# A nanobody against an actinomycete toxin

## The starting design

The starting design was a nanobody (VHH) modelled against a toxin from Actinomycetes. Every structure and effect on binding described here came from computation rather than experiment.

Target sequence: MDRIEREILIEAPIARVWTLVTRPGWWIGDGDPSVHTFTEKDGHVVVHDPKYGDFPIHPAGSDEPRYVAYRSPWAGASTLVEFFLSESGAGTLLRVVESGFDSLELSDTERGEAVDGNTKGWEAQMAHAKRLTE

Starting nanobody: QVQLQESGGGSVQAGGSLRLSCVASGSTLRIIVTDWYRQAPGKQRELVAGINSNGNTRYGDFVKGRFTISRDNAKNTVYLQMDSLKPEDTAVYYCAAIRLEGSPGYYTYWGHGTQVTVSS

A model of the two together, with the target as the first chain:
Amino acid sequence: MDRIEREILIEAPIARVWTLVTRPGWWIGDGDPSVHTFTEKDGHVVVHDPKYGDFPIHPAGSDEPRYVAYRSPWAGASTLVEFFLSESGAGTLLRVVESGFDSLELSDTERGEAVDGNTKGWEAQMAHAKRLTE
Amino acid sequence: QVQLQESGGGSVQAGGSLRLSCVASGSTLRIIVTDWYRQAPGKQRELVAGINSNGNTRYGDFVKGRFTISRDNAKNTVYLQMDSLKPEDTAVYYCAAIRLEGSPGYYTYWGHGTQVTVSS
């Protein structure tokens, strides 16, 4: 089963981390989501990144302040991106799970590259989340 | 994998023009951003221009309308037209391409660079 899971300890209160992760598409780009603008559609948001282009992001559930999920776009399809938050001392444990790579119309090789690439991508974006919230 | 080859550099007098080309080969279908950067001796690499898959363009502040980025998808080529060149534009110019399948998984590929020299 093709699934990505990463976590990071953030030395900030859960409410502060929650504010970041409820920003649609906060993980898109080079670690500064303040450059994003948004177009609201019925049922979703299109995130506009001046460098990387447009990403239709669909909410996929939430349970504040512990969980929020989105469907993240791929060419003609999507994966499920889930963020889990829990208190860890005075800080927050943030965990990301991306799943549904098996449903993409990709060859086994392409799917492996996508999983490998997004694994490295989540490592970087989780480090950005830590820097943005601490 | 993506390979990038820059060409079109050279020497020109101030006020002149050059057109740089960046030809991409390999797994080019999912390139979503192509940028030109430059680096002069003793300076940090800086963005000159970029174009994304939507056709949106961006330019470094110093460009001030003198350069134009464009793309020919049939040739897998991105161009930088540089007009009204100044001696301070002297640098090595690098092509960079970003391949993205989905977010946040992207990978940046760099060309080897092409020298631009502008004489006063």

Numbering runs sequentially along each chain, without an antibody scheme. The binder's Ile32, Val33, Ile98 and Tyr106 gathered around Tyr52 in a target loop, while Val33 and Arg58 lay against target Lys51. In CDR3, Pro104 nestled among target Trp27, Gly121, Trp122 and Gln125, and Arg99 formed a salt bridge with target Glu113.

## CDR3 and the target's aromatic residues

The thing to know about serine 103 to proline is that it greatly strengthened the predicted interaction. The serine had hydrogen-bonded to target Trp27 and Ser72. The proline instead packed against target Ile28 and Phe55 and made a backbone hydrogen bond to target Asn118, while binder Asn52 gained a bond to the backbone of target Lys51. A rigid, nonpolar ring probably suited these hydrophobic neighbours, and this mutant became the incumbent.

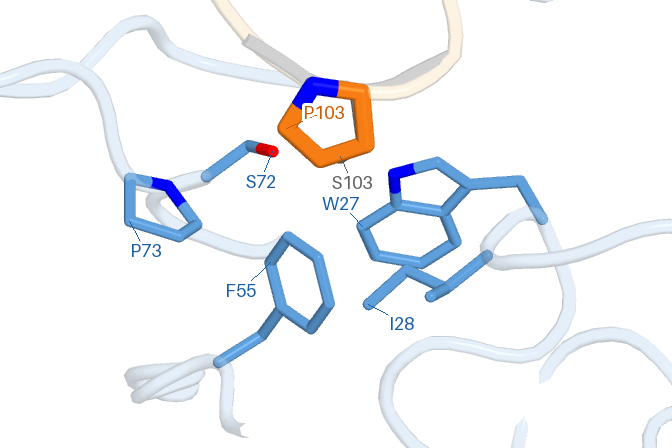
Serine 103 to proline, with the old side chain gray, the new one orange, and target residues including Trp27, Ile28 and Phe55 blue. These views use one predicted model apiece and draw its polar contacts as dashes; only those that persist from model to model count as bonds in the text.

With tyrosine 106 to glutamine, the modelled association seemed to deteriorate sharply. Glutamine still touched target Tyr52 and hydrogen-bonded to it, but the tyrosine's bond to the backbone of target Gly29 was gone. A flexible amide was apparently a poor substitute for a broad aromatic ring, and Tyr106 stayed.

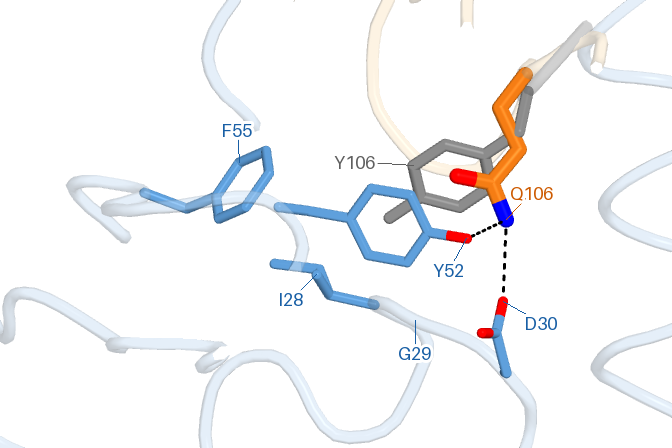
Tyrosine 106 to glutamine, beside target Gly29, Tyr52 and Phe55.

With glutamate 101 to valine, the binder was expected to bind more tightly. Both side chains rested on target Trp74, so the contacts alone did not explain the gain. Valine may have been easier to bury against an indole ring than a charged carboxylate. The edit was carried forward.

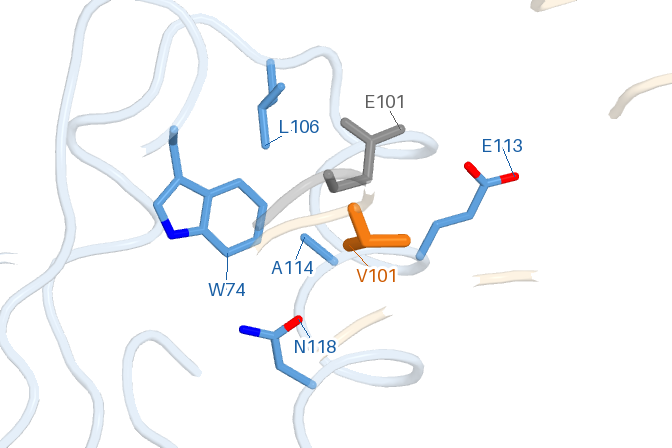
Glutamate 101 to valine, near target Trp74, Ala114 and Asn118.

Changing arginine 99 to asparagine greatly weakened predicted binding, and the edit was dropped. Arg99 had no stable target contact in this incumbent, and asparagine made none either. The effect may have been indirect, since binder Asn52 and Tyr107 lost their hydrogen bonds to the backbones of target Lys51 and Glu113, respectively.

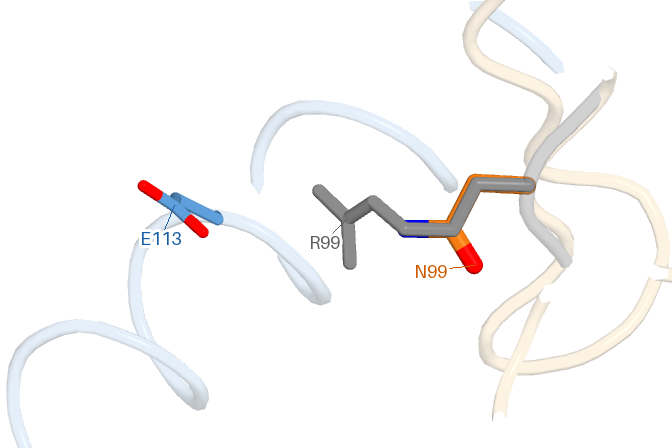
Arginine 99 to asparagine, shown with target Glu113.

## CDR1 at target Lys51 and Tyr52

Swapped into the incumbent, valine 33 to tyrosine severely impaired computed binding and was not kept. Valine had fitted against target Lys51 and Tyr52. The mutant could not be placed reliably on the target, so its contacts were unknown, and crowding by the larger ring was only a plausible guess.

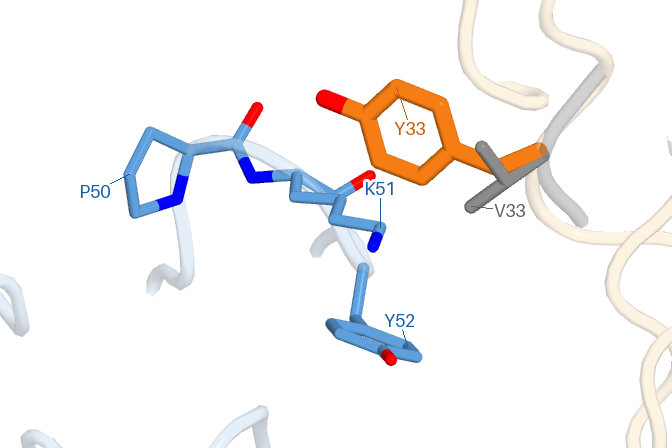
Valine 33 to tyrosine, with the mutant laid onto the earlier design's pose beside target Pro50, Lys51 and Tyr52.

## CDR3 from target Phe55 to the helix

The edit leucine 100 to asparagine gave a tighter predicted binder than the incumbent, which it replaced. Leucine had packed against target Phe55, whereas asparagine only grazed it. Binder Val101 left target Trp74 and gained a backbone hydrogen bond to target Asn118, and binder Pro103 left target Ile28 and Phe55. In CDR2, Asn54 gained packing and a hydrogen bond with target Asp54. The benefit probably came from this wider resettling.

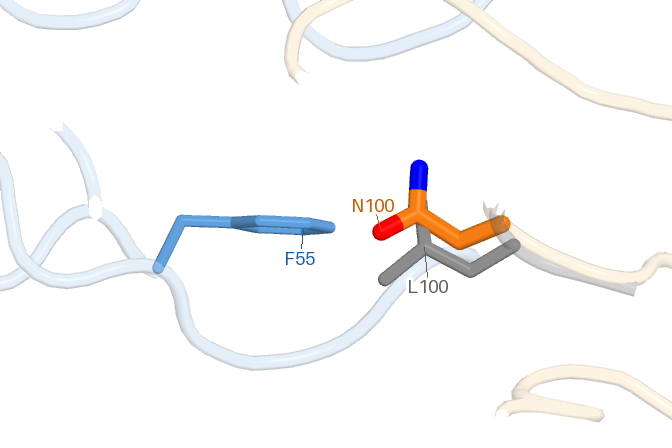
Leucine 100 to asparagine, beside target Phe55.

The thing to know about valine 101 to alanine is that it greatly weakened the modelled interaction. Valine had lain against target Ala114, its backbone bonded to target Asn118. Alanine sat on target Trp74 instead, and binder Pro103 lost its packing with target Trp74 and Val81. Valine was retained, its branched bulk perhaps helping to position the loop.

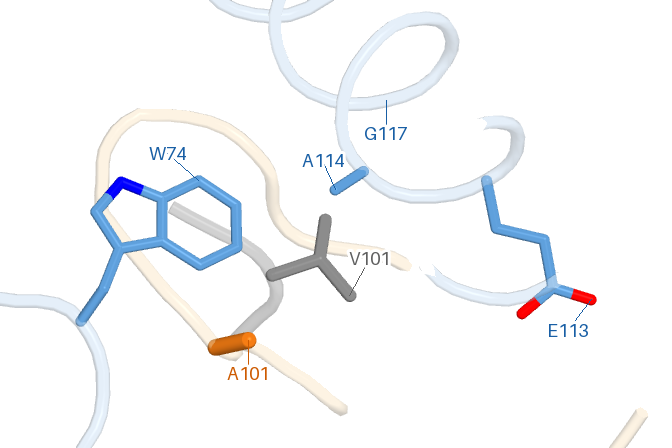
Valine 101 to alanine, near target Trp74, Glu113 and Ala114.

With tyrosine 107 to phenylalanine, the computed association seemed to deteriorate badly. Tyrosine had packed along target Glu113 and Gly117 and hydrogen-bonded to Asp116 and the Glu113 backbone. Phenylalanine kept only the Gly117 contact. Because the edit removed just a hydroxyl, that group likely anchored the ring to the helix, and Tyr107 stayed.

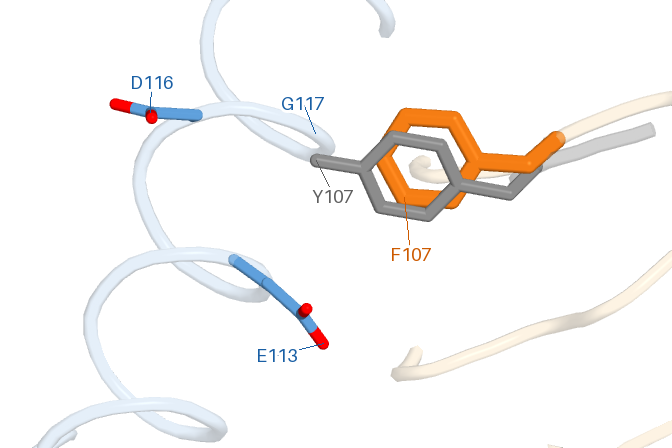
Tyrosine 107 to phenylalanine, with target Glu113, Asp116 and Gly117.

## Around target Lys51, Tyr52 and Glu113

With aspartate 35 to asparagine, the binder was expected to bind far less tightly, so the incumbent stood. This CDR1 aspartate had only brushed target Lys51, and asparagine made no lasting contact. Binder Val33 and Asn52 also lost their hold on that lysine, suggesting that the negative charge had helped position it.

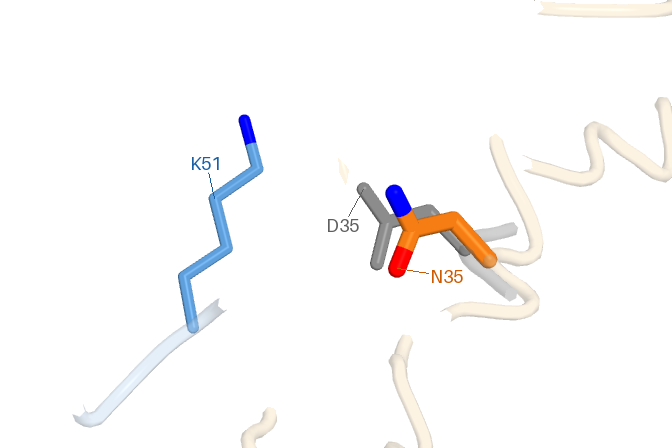
Aspartate 35 to asparagine, shown with target Lys51.

Changing arginine 99 to serine sharply weakened predicted binding and was rejected. In this incumbent Arg99 did form a salt bridge with target Glu113, which the short, neutral serine could not replace. Together with the asparagine mutant, this suggested that a long, positive side chain helped here even when the bridge was not steady.

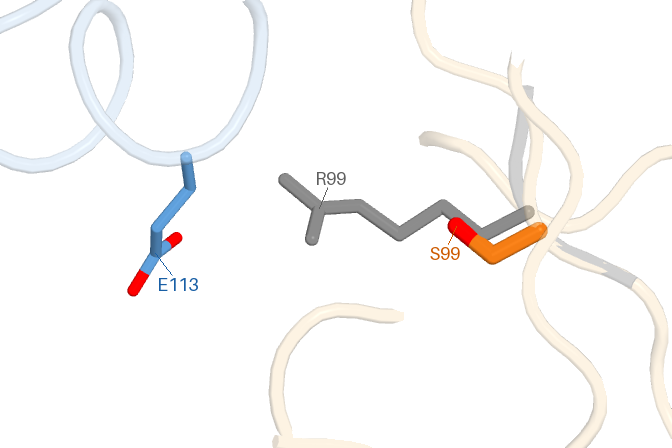
Arginine 99 to serine, shown with target Glu113.

Swapped into the incumbent, arginine 58 to tryptophan heavily impaired modelled binding and was discarded. Either side chain at this CDR2 position lay against target Lys51, but in the mutant, binder Asn54 lost contacts with target Asp54, and binder Val33 parted from target Tyr52. The rigid indole may have shifted the neighbouring loops.

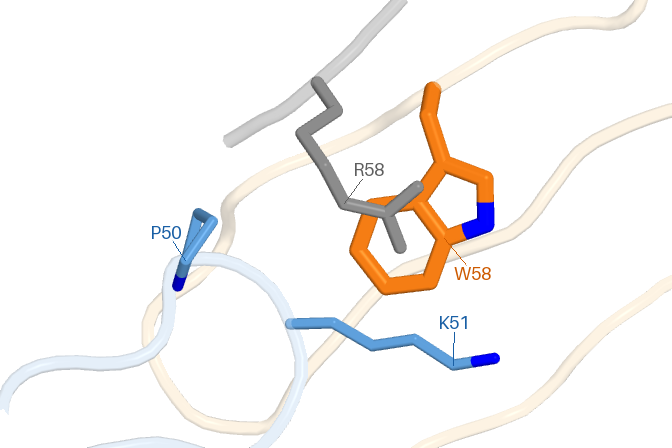
Arginine 58 to tryptophan, beside target Pro50 and Lys51.

The edit valine 33 to isoleucine gave a looser predicted binder than the incumbent. Isoleucine kept the contacts with target Lys51 and Tyr52, but binder Ile98 came off Tyr52 and binder Arg58 drew close to the like-charged Lys51. New polar contacts with target Glu110 and Glu113 evidently did not compensate. As with tyrosine, extra bulk seemed unwelcome, and valine remained.

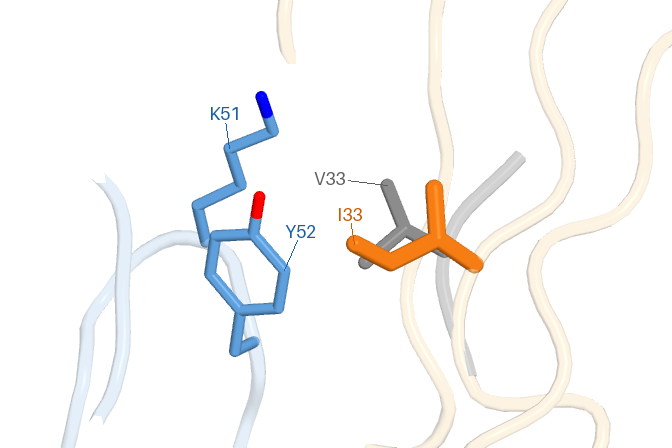
Valine 33 to isoleucine, beside target Lys51 and Tyr52.

The thing to know about tyrosine 106 to alanine is that it greatly weakened the computed interaction. The ring's packing against target Tyr52 vanished, and alanine found no stable partner. Like the glutamine mutant, this pointed to a need for aromatic surface, and the tyrosine was kept.

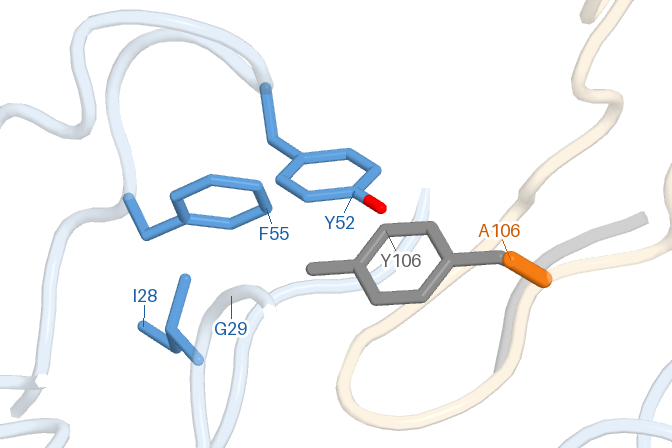
Tyrosine 106 to alanine, near target Ile28, Tyr52 and Phe55.

## The CDR3 turn and the CDR2 flank

With glycine 105 to serine, the modelled association seemed to deteriorate. Glycine's backbone had hydrogen-bonded to target Asn118. Serine also bonded to it, but binder Val101 lost its own bond there, and binder Pro103 lost its packing against target Trp27. The turn may have had little room for a side chain, and glycine stayed.

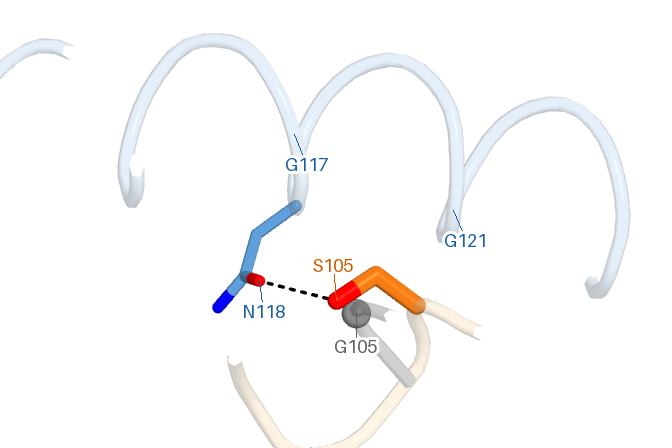
Glycine 105 to serine, with target Gly117, Asn118 and Gly121.

With arginine 58 to leucine, the binder was expected to bind much less tightly, and the edit was set aside. Leucine lost the contact with target Lys51, and contacts with target Tyr52 and Asp54 slipped as they had with tryptophan. Both hydrophobic replacements fared poorly, so arginine's flexible reach and polar tip probably mattered.

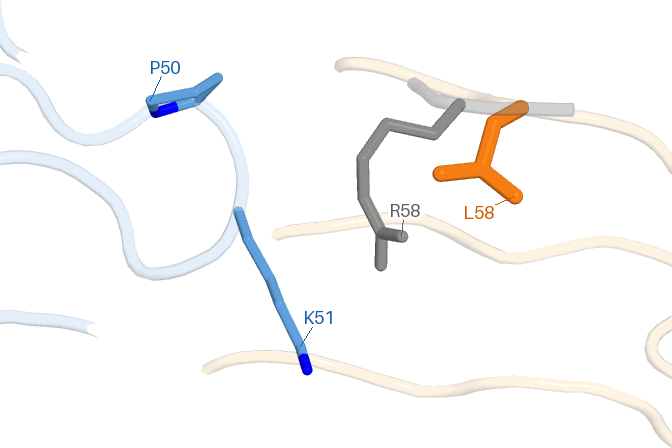
Arginine 58 to leucine, beside target Pro50 and Lys51.

Changing proline 104 to tyrosine left predicted binding about the same. Proline had packed against target Asn118, Gly121 and Trp122. Tyrosine reached target Trp27, Val81 and Glu98, its backbone bonding to Asn118, while binder Ile32 and Val33 came away from target Tyr52. Gains and losses apparently cancelled, and the incumbent stood.

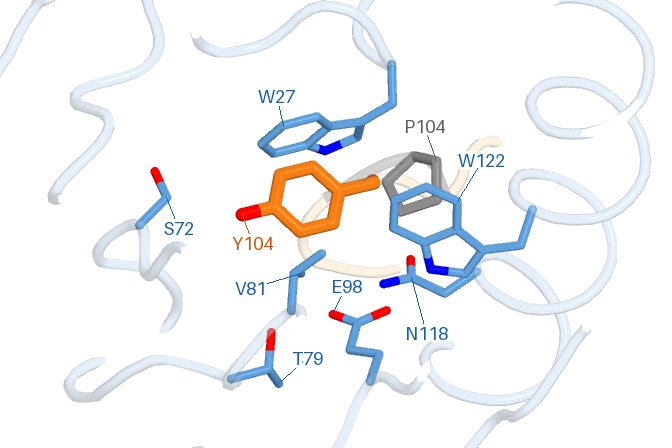
Proline 104 to tyrosine, among target Trp27, Val81, Glu98 and Trp122.

## The whole interface

The best design combined serine 103 to proline, glutamate 101 to valine and leucine 100 to asparagine. It was predicted to bind far better than the start, with a confidently modelled interface.

Final nanobody: QVQLQESGGGSVQAGGSLRLSCVASGSTLRIIVTDWYRQAPGKQRELVAGINSNGNTRYGDFVKGRFTISRDNAKNTVYLQMDSLKPEDTAVYYCAAIRNVGPPGYYTYWGHGTQVTVSS

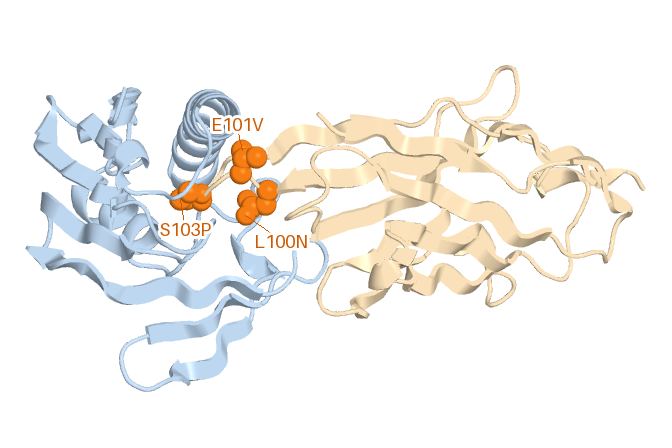
The final complex, with the target pale blue, the binder pale orange and the side chains that differ from the start as orange spheres.

The predictions favored a compact, largely nonpolar CDR3 tip, with Pro103 against target Trp27, Trp74, Val81 and Glu98, Val101 against target Ala114, and Gly105 bonding to target Asn118. Asparagine was preferred to leucine at binder position 100, while position 104 accepted proline or tyrosine. Along the target helix, the models favored the binder's positive Arg99 near Glu113 and its hydroxyl-bearing Tyr107 near Asp116.

Around target Lys51 and Tyr52, they favored a small Val33, an acidic Asp35, a long, polar Arg58 and an aromatic Tyr106 on the binder. The changes to avoid were added bulk at 33 or 105, a smaller side chain at 101, loss of the ring at 106 or the hydroxyl at 107, and removal of charge at 35, 58 or 99.